A protein surface that mixes hydrophobic side chains with charges of both signs poses a double problem: a binder must cover the oily parts while replacing the water it strips from the polar ones. Here that surface belongs to elongation factor Tu from Pseudomonas, possibly a single domain of it, and the binder is a 116-residue nanobody. All structures and binding effects described below come from computation, not from measurement.

Target sequence: MMIIALLLDGTPRNGVERGQVLAKPGTINAYSRFEAQIYLIPHEEGGRLSPIHEGWKSQFFFRTLDVTGTCELSSRVQMVEPGQHATVTVTLIAPIAMQPELRFAIREAGRTVGAGVVTRPLS

Starting nanobody: EVQLVESGGGQVETGGSLRLSCQASGSIDGLNRLAWFRQRPGKEREFVATIYIMYEFITYGSSVKGRFTISRDNAKSTVYLQMNSLKPEDTAVYYCYAQKGRRTSWGQGTQVTVSS

Backbone model:
Amino acid sequence: MMIIALLLDGTPRNGVERGQVLAKPGTINAYSRFEAQIYLIPHEEGGRLSPIHEGWKSQFFFRTLDVTGTCELSSRVQMVEPGQHATVTVTLIAPIAMQPELRFAIREAGRTVGAGVVTRPLS
Amino acid sequence: EVQLVESGGGQVETGGSLRLSCQASGSIDGLNRLAWFRQRPGKEREFVATIYIMYEFITYGSSVKGRFTISRDNAKSTVYLQMNSLKPEDTAVYYCYAQKGRRTSWGQGTQVTVSS
């Protein structure tokens, strides 16, 4: 939640400086790069057998669409095992309308292998 | 530790339906995972269905997918398992399971018997 409070004074910012939030009502922006928290489904529940590593490519399912994307892990994280969660940065091959708290599935060859939630859209 | 009490088990004919309930002693919104497991006679306990709370995500065991539905009612602190198209191989003790962080809780189980 952005706190918007400005005291308006002076020429370029006079009149509406206070609390000026410039997003149009009902507008949601498209992003191809975002931070997310993800969870990999354990193999016993239909997920992957092996861990994921830096640069892992997968399908990110938003609403009704699969979009190919690549995961960047934190520099302190070498891999993520099935059954674990992690914070990752995802770069999609195409932009998707999103905002924080948007949920998505992670799929390989049509199988759901994980789930995630957008924490911060980037670019 | 969350206390879990299952109910709704019983005997039902093949093809029938049954709804299990699991009452939690506190709010279920703060849990990581709510699940059902079952133990068939002579077998190890096996996964049936899970809700991953934070991700609003549900998974099912392959043998029950399409026939069973897990759901929850936060106001009643209750998780449900709707079981349709029941088969004799669904006969088992069904256990409710909850996880918050590293803490896990199991219910005492409720018997489901599907007659042919």

Numbering runs sequentially along each chain rather than by an antibody scheme, and residues belong to the binder unless marked as the target's. At the outset, CDR2 supplies most of the interface. Tyr55 lies against target Gln37, Ile38, Tyr39, Ala115 and Gly116, while Glu56 forms a salt bridge with target Arg103. Target Glu45 accepts hydrogen bonds from Tyr52 and Thr59 and pairs with Arg33 of CDR1.

## Variant 1: positions 52 and 55

For this binder, p.Tyr52Thr/p.Tyr55Trp is predicted to help binding. Thr52 still rests on target Tyr39 but lacks tyrosine's hydrogen bond to target Glu45. Trp55 gives up a hydrogen bond to the backbone of target Ile38, while its larger ring extends the packing to target His85 and Val117. As the nanobody shifts, Asn32 gains a hydrogen bond to target His85 and Glu56 loses its salt bridge. Broader burial may outweigh the polar losses, although neither swap is tested alone. This variant becomes the current lead.

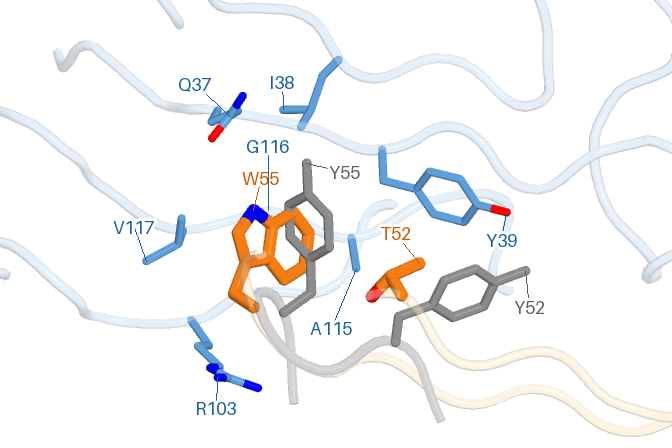
The p.Tyr52Thr/p.Tyr55Trp swaps near target Tyr39, Ala115 and Val117, with old side chains gray, new ones orange and target residues blue. Here and below, any dashes link polar atoms that lie close in one sampled model; only those that persist from model to model count as bonds in the text.

## Variant 2: position 54

Carrying p.Met54Tyr, the modelled complex appears less stable than the current lead. Met54 lies against target Gln37, whereas the tyrosine variant cannot be placed reliably. A rigid ring may fit poorly where a flexible chain can adapt, and the swap is dropped.

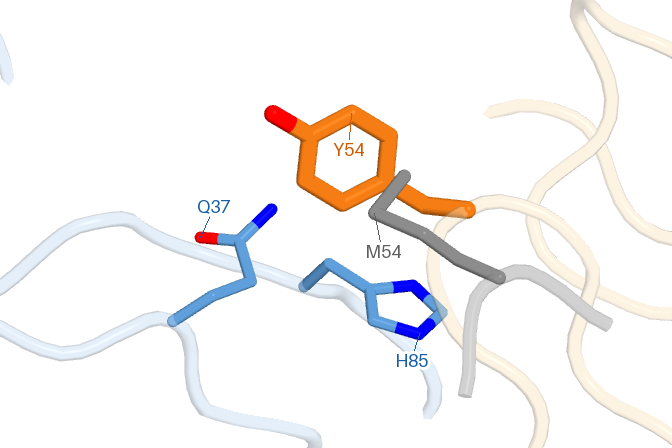
The p.Met54Tyr swap beside target Gln37 and His85.

## Variant 3: positions 33 and 57

With p.Arg33Lys/p.Phe57Val, predicted affinity rises. Lys33 preserves the salt bridge to target Glu45 and hydrogen-bonds to target Tyr39, which arginine only leaned on. Phe57 touches target Tyr39, Ile41 and Ala115; the smaller valine retains just Ile41.

The nanobody resettles, restoring the salt bridge between Glu56 and target Arg103 and letting Trp55 hydrogen-bond to the backbone of target Gln37, though Asn32 loses its bond. Trimming these side chains plausibly allows a better fit, and both swaps are carried forward.

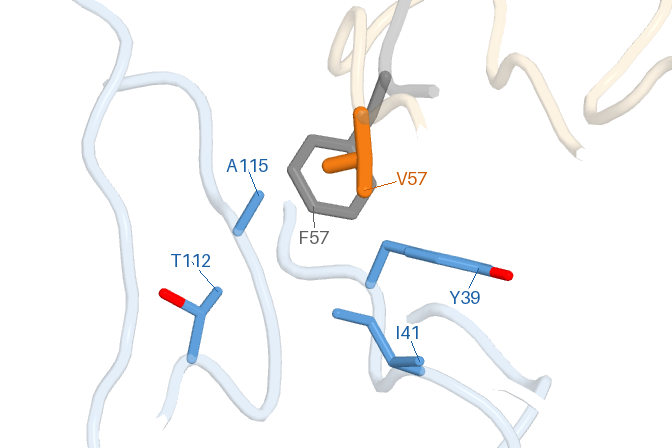
The p.Phe57Val swap near target Tyr39, Ile41 and Ala115.

## Variant 4: positions 52 and 59

In predicted binding, the p.Thr52Glu/p.Thr59Val variant is severely impaired. Glu52 adds a hydrogen bond to target Tyr39 and packing on target Ile41, but brings its negative charge close to target Glu45. Val59 touches target Ile41 but has no hydroxyl to continue threonine's bond to that glutamate. An acid thus loses a donor and gains a repelling neighbour, either of which could be costly. The current lead stands.

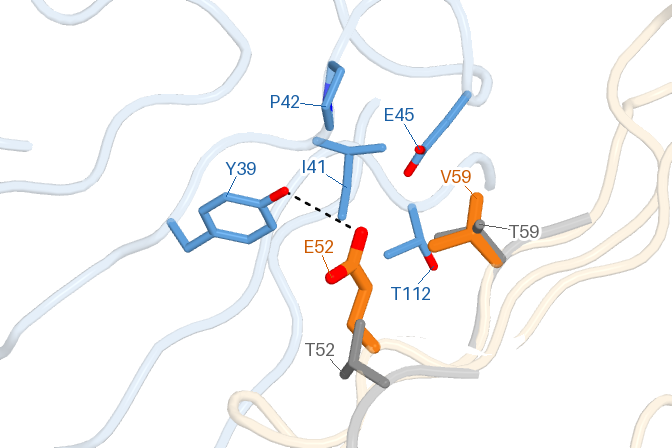
The p.Thr52Glu/p.Thr59Val swaps near target Tyr39, Ile41 and Glu45, with the old binder superimposed on the new pose.

## Variant 5: position 52

The reversion p.Thr52Tyr is predicted to be strongly affinity-reducing, and is not kept. Tyrosine reaches beyond target Tyr39 to target Ile41 and recovers its hydrogen bond to target Glu45. However, the binder moves, Met54 leaves target Gln37, and Trp55 loses its bond to that residue's backbone. The ring's local gains seem to come at its neighbours' expense.

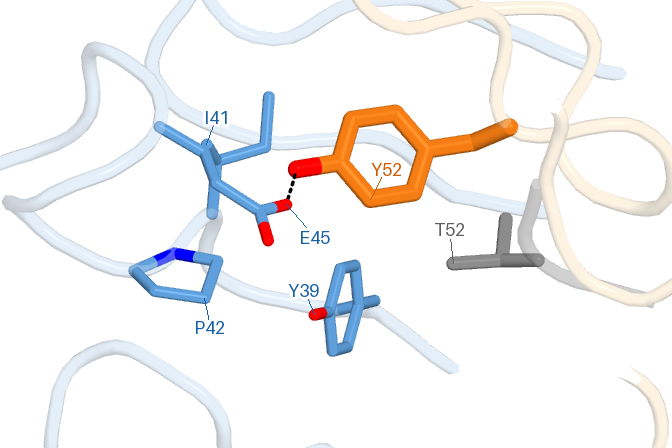
The p.Thr52Tyr swap among target Tyr39, Ile41 and Glu45.

## Variant 6: position 32

With p.Asn32Asp, the modelled complex seems more tightly bound. Asn32 only grazes target His85, whereas aspartate forms a hydrogen bond with it. The two side chains are nearly the same shape, so the gain probably reflects the carboxylate's greater strength as an acceptor. Asp32 joins the current lead.

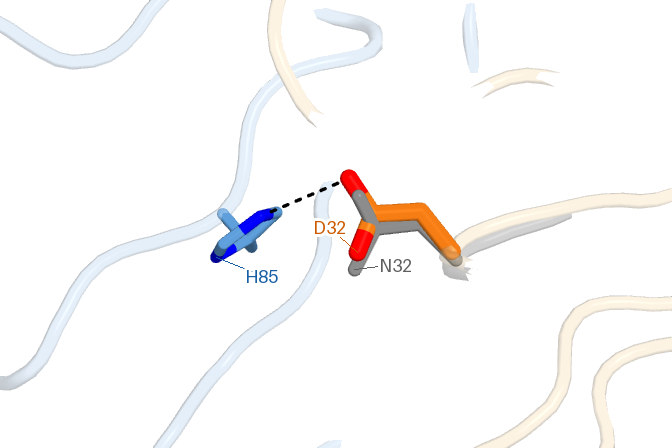
The p.Asn32Asp swap beside target His85.

## Variant 7: position 54

In this background, p.Met54Tyr is expected to hinder binding. Methionine's contacts with target Gln37 and Val117 give way to a backbone hydrogen bond with target Arg103. The pose changes, and Asp32, Lys33 and Trp55 all lose hydrogen bonds. This again suggests that the ring is awkward to accommodate, and Met54 stays.

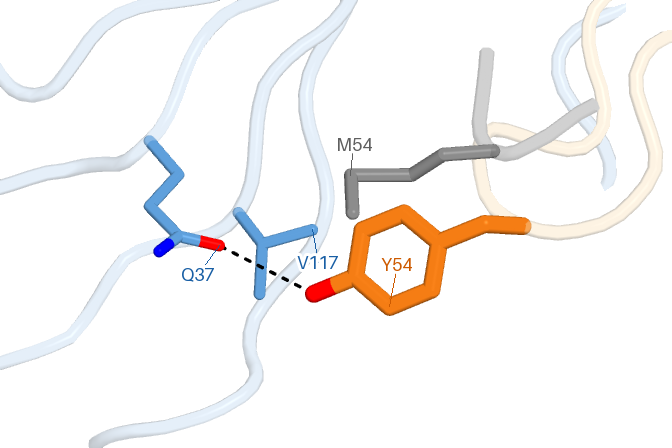
The p.Met54Tyr swap near target Gln37 and Val117.

## Variant 8: positions 32 and 57

Carrying p.Asp32Asn/p.Val57Pro, the complex is computed to be far less stable than the current lead, and its arrangement is uncertain. The swaps alter the partners of target His85 and Ile41, respectively. Earlier leads tolerate Asn32, so suspicion falls mainly on proline, which restricts the backbone and could distort CDR2. Neither swap is retained.

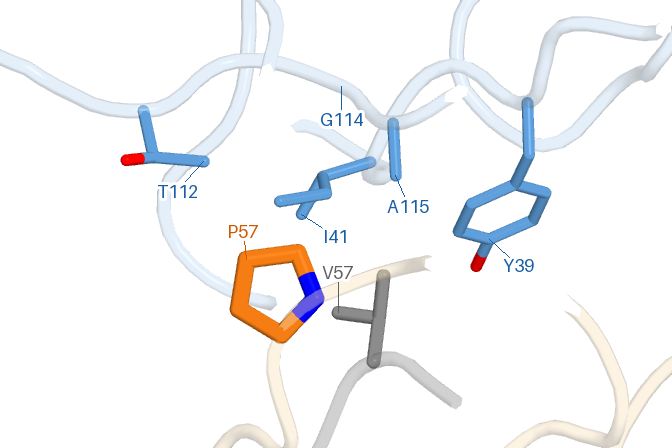
The p.Val57Pro swap near target Tyr39, Ile41 and Ala115, with the variant overlaid on the earlier design's pose.

## Variant 9: positions 32 and 33

Predicted affinity falls sharply with p.Asp32Glu/p.Lys33Tyr, and the pair is discarded. No dependable model of the complex emerges, but the chemistry offers possible reasons. Tyrosine cannot replace lysine's salt bridge to target Glu45, and glutamate may be too long to reproduce aspartate's bond to target His85.

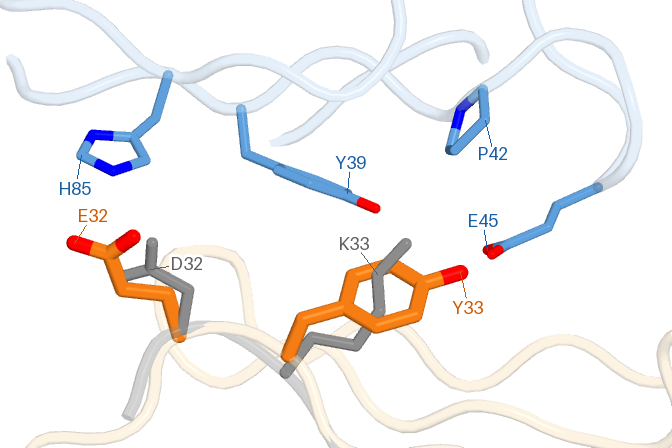
The p.Asp32Glu/p.Lys33Tyr swaps near target Tyr39, Glu45 and His85, with the variant overlaid on the earlier design's pose.

## Variant 10: position 52

Modelled binding is greatly impaired when p.Thr52Tyr is made alongside Asp32. Tyrosine again adds contacts with target Ile41 and Glu45. Meanwhile, hydrogen bonds disappear between Asp32 and target His85, Lys33 and target Tyr39, and Thr50 and target Glu45. The bulky ring apparently disturbs the surrounding polar network, so threonine remains.

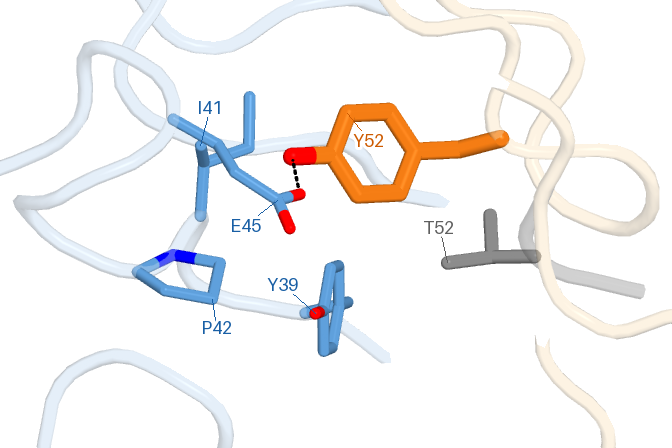
The p.Thr52Tyr swap near target Tyr39, Ile41, Pro42 and Glu45.

## Variant 11: positions 54 and 59

The pair p.Met54Asp/p.Thr59Asp is computed to be strongly affinity-reducing and is set aside. Its binding geometry is unresolved. In the current lead, Met54 covers target Gln37 and Val117, a poor setting for a short, charged group. Asp59 would also replace a donor to target Glu45 with a like charge. Either could explain the loss.

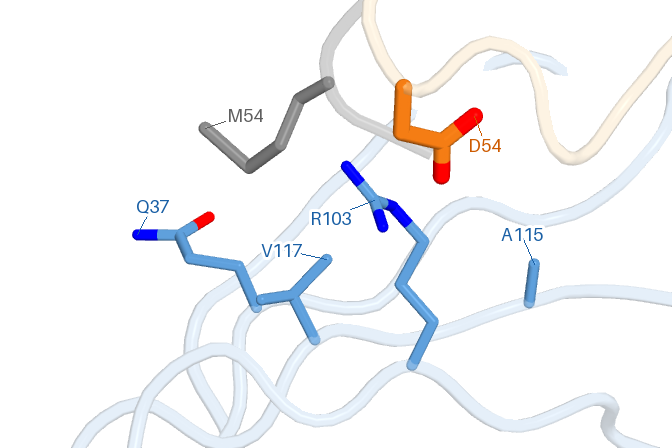
The p.Met54Asp swap near target Gln37, Arg103 and Val117, with the variant overlaid on the earlier design's pose.

## Variant 12: position 50

With p.Thr50Ser, the complex seems more tightly bound in the prediction. Serine keeps the hydrogen bond to target Glu45 but sheds threonine's methyl group and its packing against that residue, and the pose adjusts. The contacts do not readily explain the gain, though a smaller donor may ease crowding. Ser50 is carried forward.

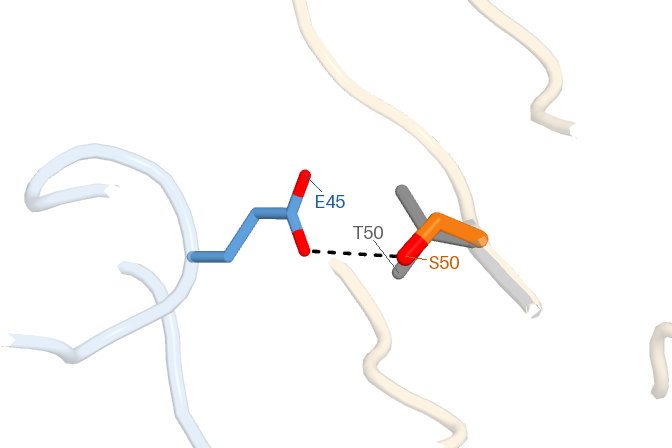
The p.Thr50Ser swap beside target Glu45, with the old binder superimposed on the new pose.

## Variant 13: position 59

For this binder, p.Thr59His is predicted to hinder binding severely. Thr59 now nestles against target Ile4 and Glu45 while hydrogen-bonding to the latter. Histidine can also donate a hydrogen bond, but the variant finds no convincing placement, perhaps because the ring is too large for this spot. The swap is dropped.

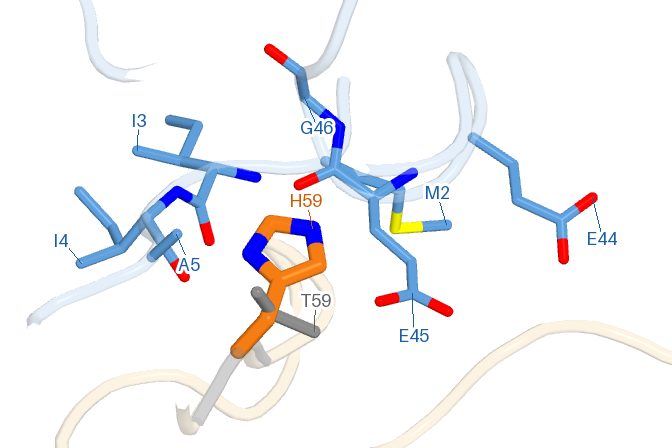
The p.Thr59His swap near target Ile4 and Glu45, with the variant overlaid on the earlier design's pose.

## Variant 14: positions 55 and 59

Carrying p.Trp55Glu/p.Thr59Ile, the modelled complex appears much less stable than the current lead, with no trustworthy pose. Glutamate is unlikely to replace the indole's broad contact with target Ile38, Tyr39, His85, Ala115 and Gly116. Isoleucine also removes the hydroxyl serving target Glu45. Their effects cannot be separated, and neither is kept.

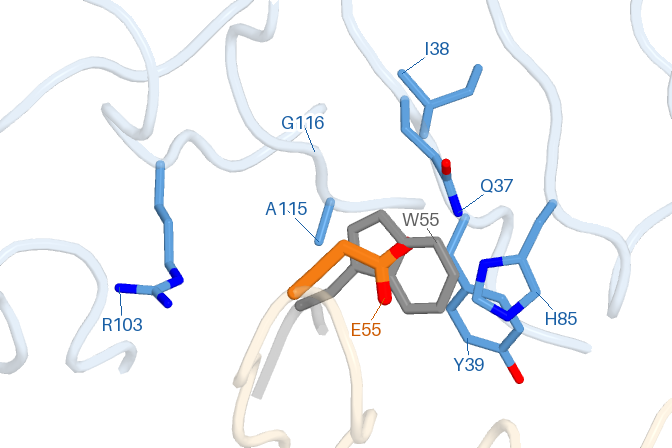
The p.Trp55Glu swap near target Gln37, Ile38, Tyr39 and Ala115.

## Variant 15: position 52

Introduced alongside Ser50, p.Thr52Tyr sends predicted affinity steeply down. Tyrosine keeps the contact with target Tyr39 and adds a bond to target Glu45, but Asp32 and Lys33 lose their hydrogen bonds and Met54 leaves target Val117. Shrinking position 50 does not seem to make room for the ring, so Thr52 stays.

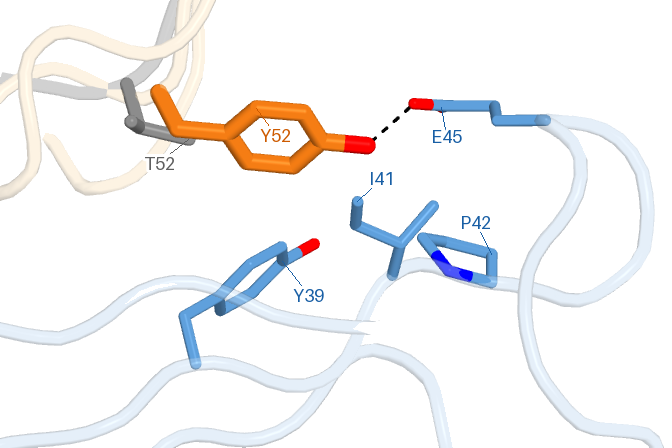
The p.Thr52Tyr swap with target Tyr39, Ile41 and Glu45.

## Variant 16: position 55

In predicted binding, the p.Trp55Ser variant is badly impaired, and its position on the target is uncertain. Serine is too short to be expected to match tryptophan's packing or its bond to the backbone of target Gln37. Because this swap is made alone, it supports Trp55 as an anchor, and tryptophan is retained.

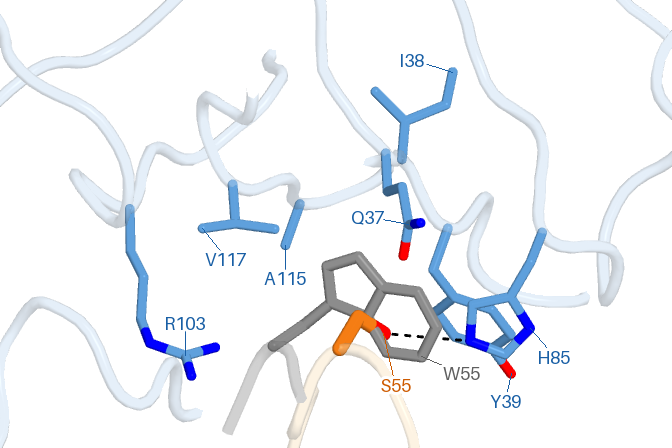
The p.Trp55Ser swap near target Gln37, Tyr39, His85 and Ala115.

## Variant 17: positions 56 and 59

The pair p.Glu56Lys/p.Thr59Ser is predicted to be strongly affinity-reducing. Lys56 turns a salt bridge with target Arg103 into a close approach of positive charges. Ser59 still touches target Glu45 but loses both the hydrogen bond to it and the contact with target Ile4. Both swaps plausibly contribute, and the current lead is unchanged.

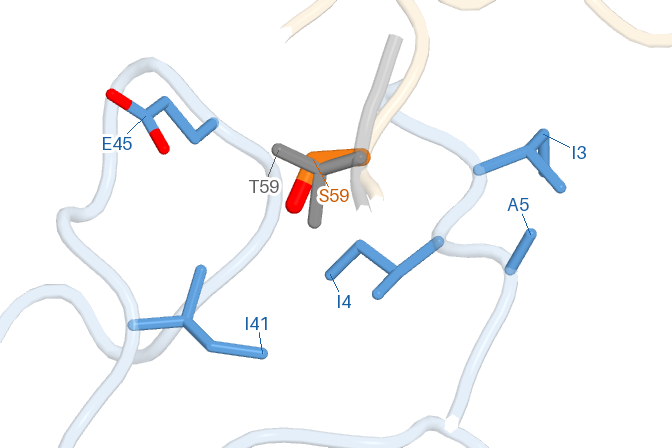
The p.Thr59Ser swap near target Ile4, Ile41 and Glu45.

## What the site favors

The best design is variant 12, which accumulates p.Asn32Asp/p.Arg33Lys/p.Thr50Ser/p.Tyr52Thr/p.Tyr55Trp/p.Phe57Val. It is predicted to bind far better than the starting nanobody, and its interface is modelled with confidence.

Final nanobody: EVQLVESGGGQVETGGSLRLSCQASGSIDGLDKLAWFRQRPGKEREFVASITIMWEVITYGSSVKGRFTISRDNAKSTVYLQMNSLKPEDTAVYYCYAQKGRRTSWGQGTQVTVSS

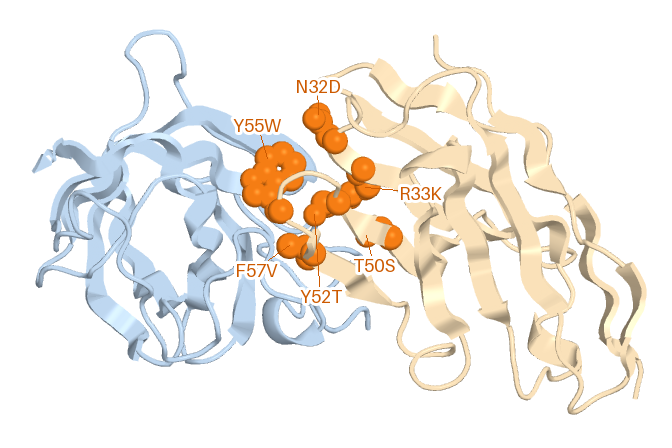
The whole final complex, with the target pale blue, the binder pale orange and side chains that differ from the start shown as orange spheres.

The predictions favor a large aromatic anchor at binder position 55, with tryptophan covering the target patch around Ile38, Tyr39 and Ala115. Nearby, they favor flexible methionine at 54 and compact side chains at 52 and 57, where threonine and valine meet target Tyr39 and Ile41.

Around this core, the preferred design matches each polar target group. Asp32 accepts a hydrogen bond from target His85, and Glu56 pairs with target Arg103. Target Glu45 receives a positive charge from Lys33 and hydroxyl donors from Ser50 and Thr59. Every variant that replaces Thr59 fares much worse, although only histidine is tested alone.

The predictions argue against tyrosine at 52 or 54 and against a small polar residue at 55. With less certainty, since the evidence comes from paired swaps, they also disfavor proline at 57, acids near target Glu45 and positive charge beside target Arg103. At this site, an added contact appears worthwhile only when the neighbouring residues can still fit well.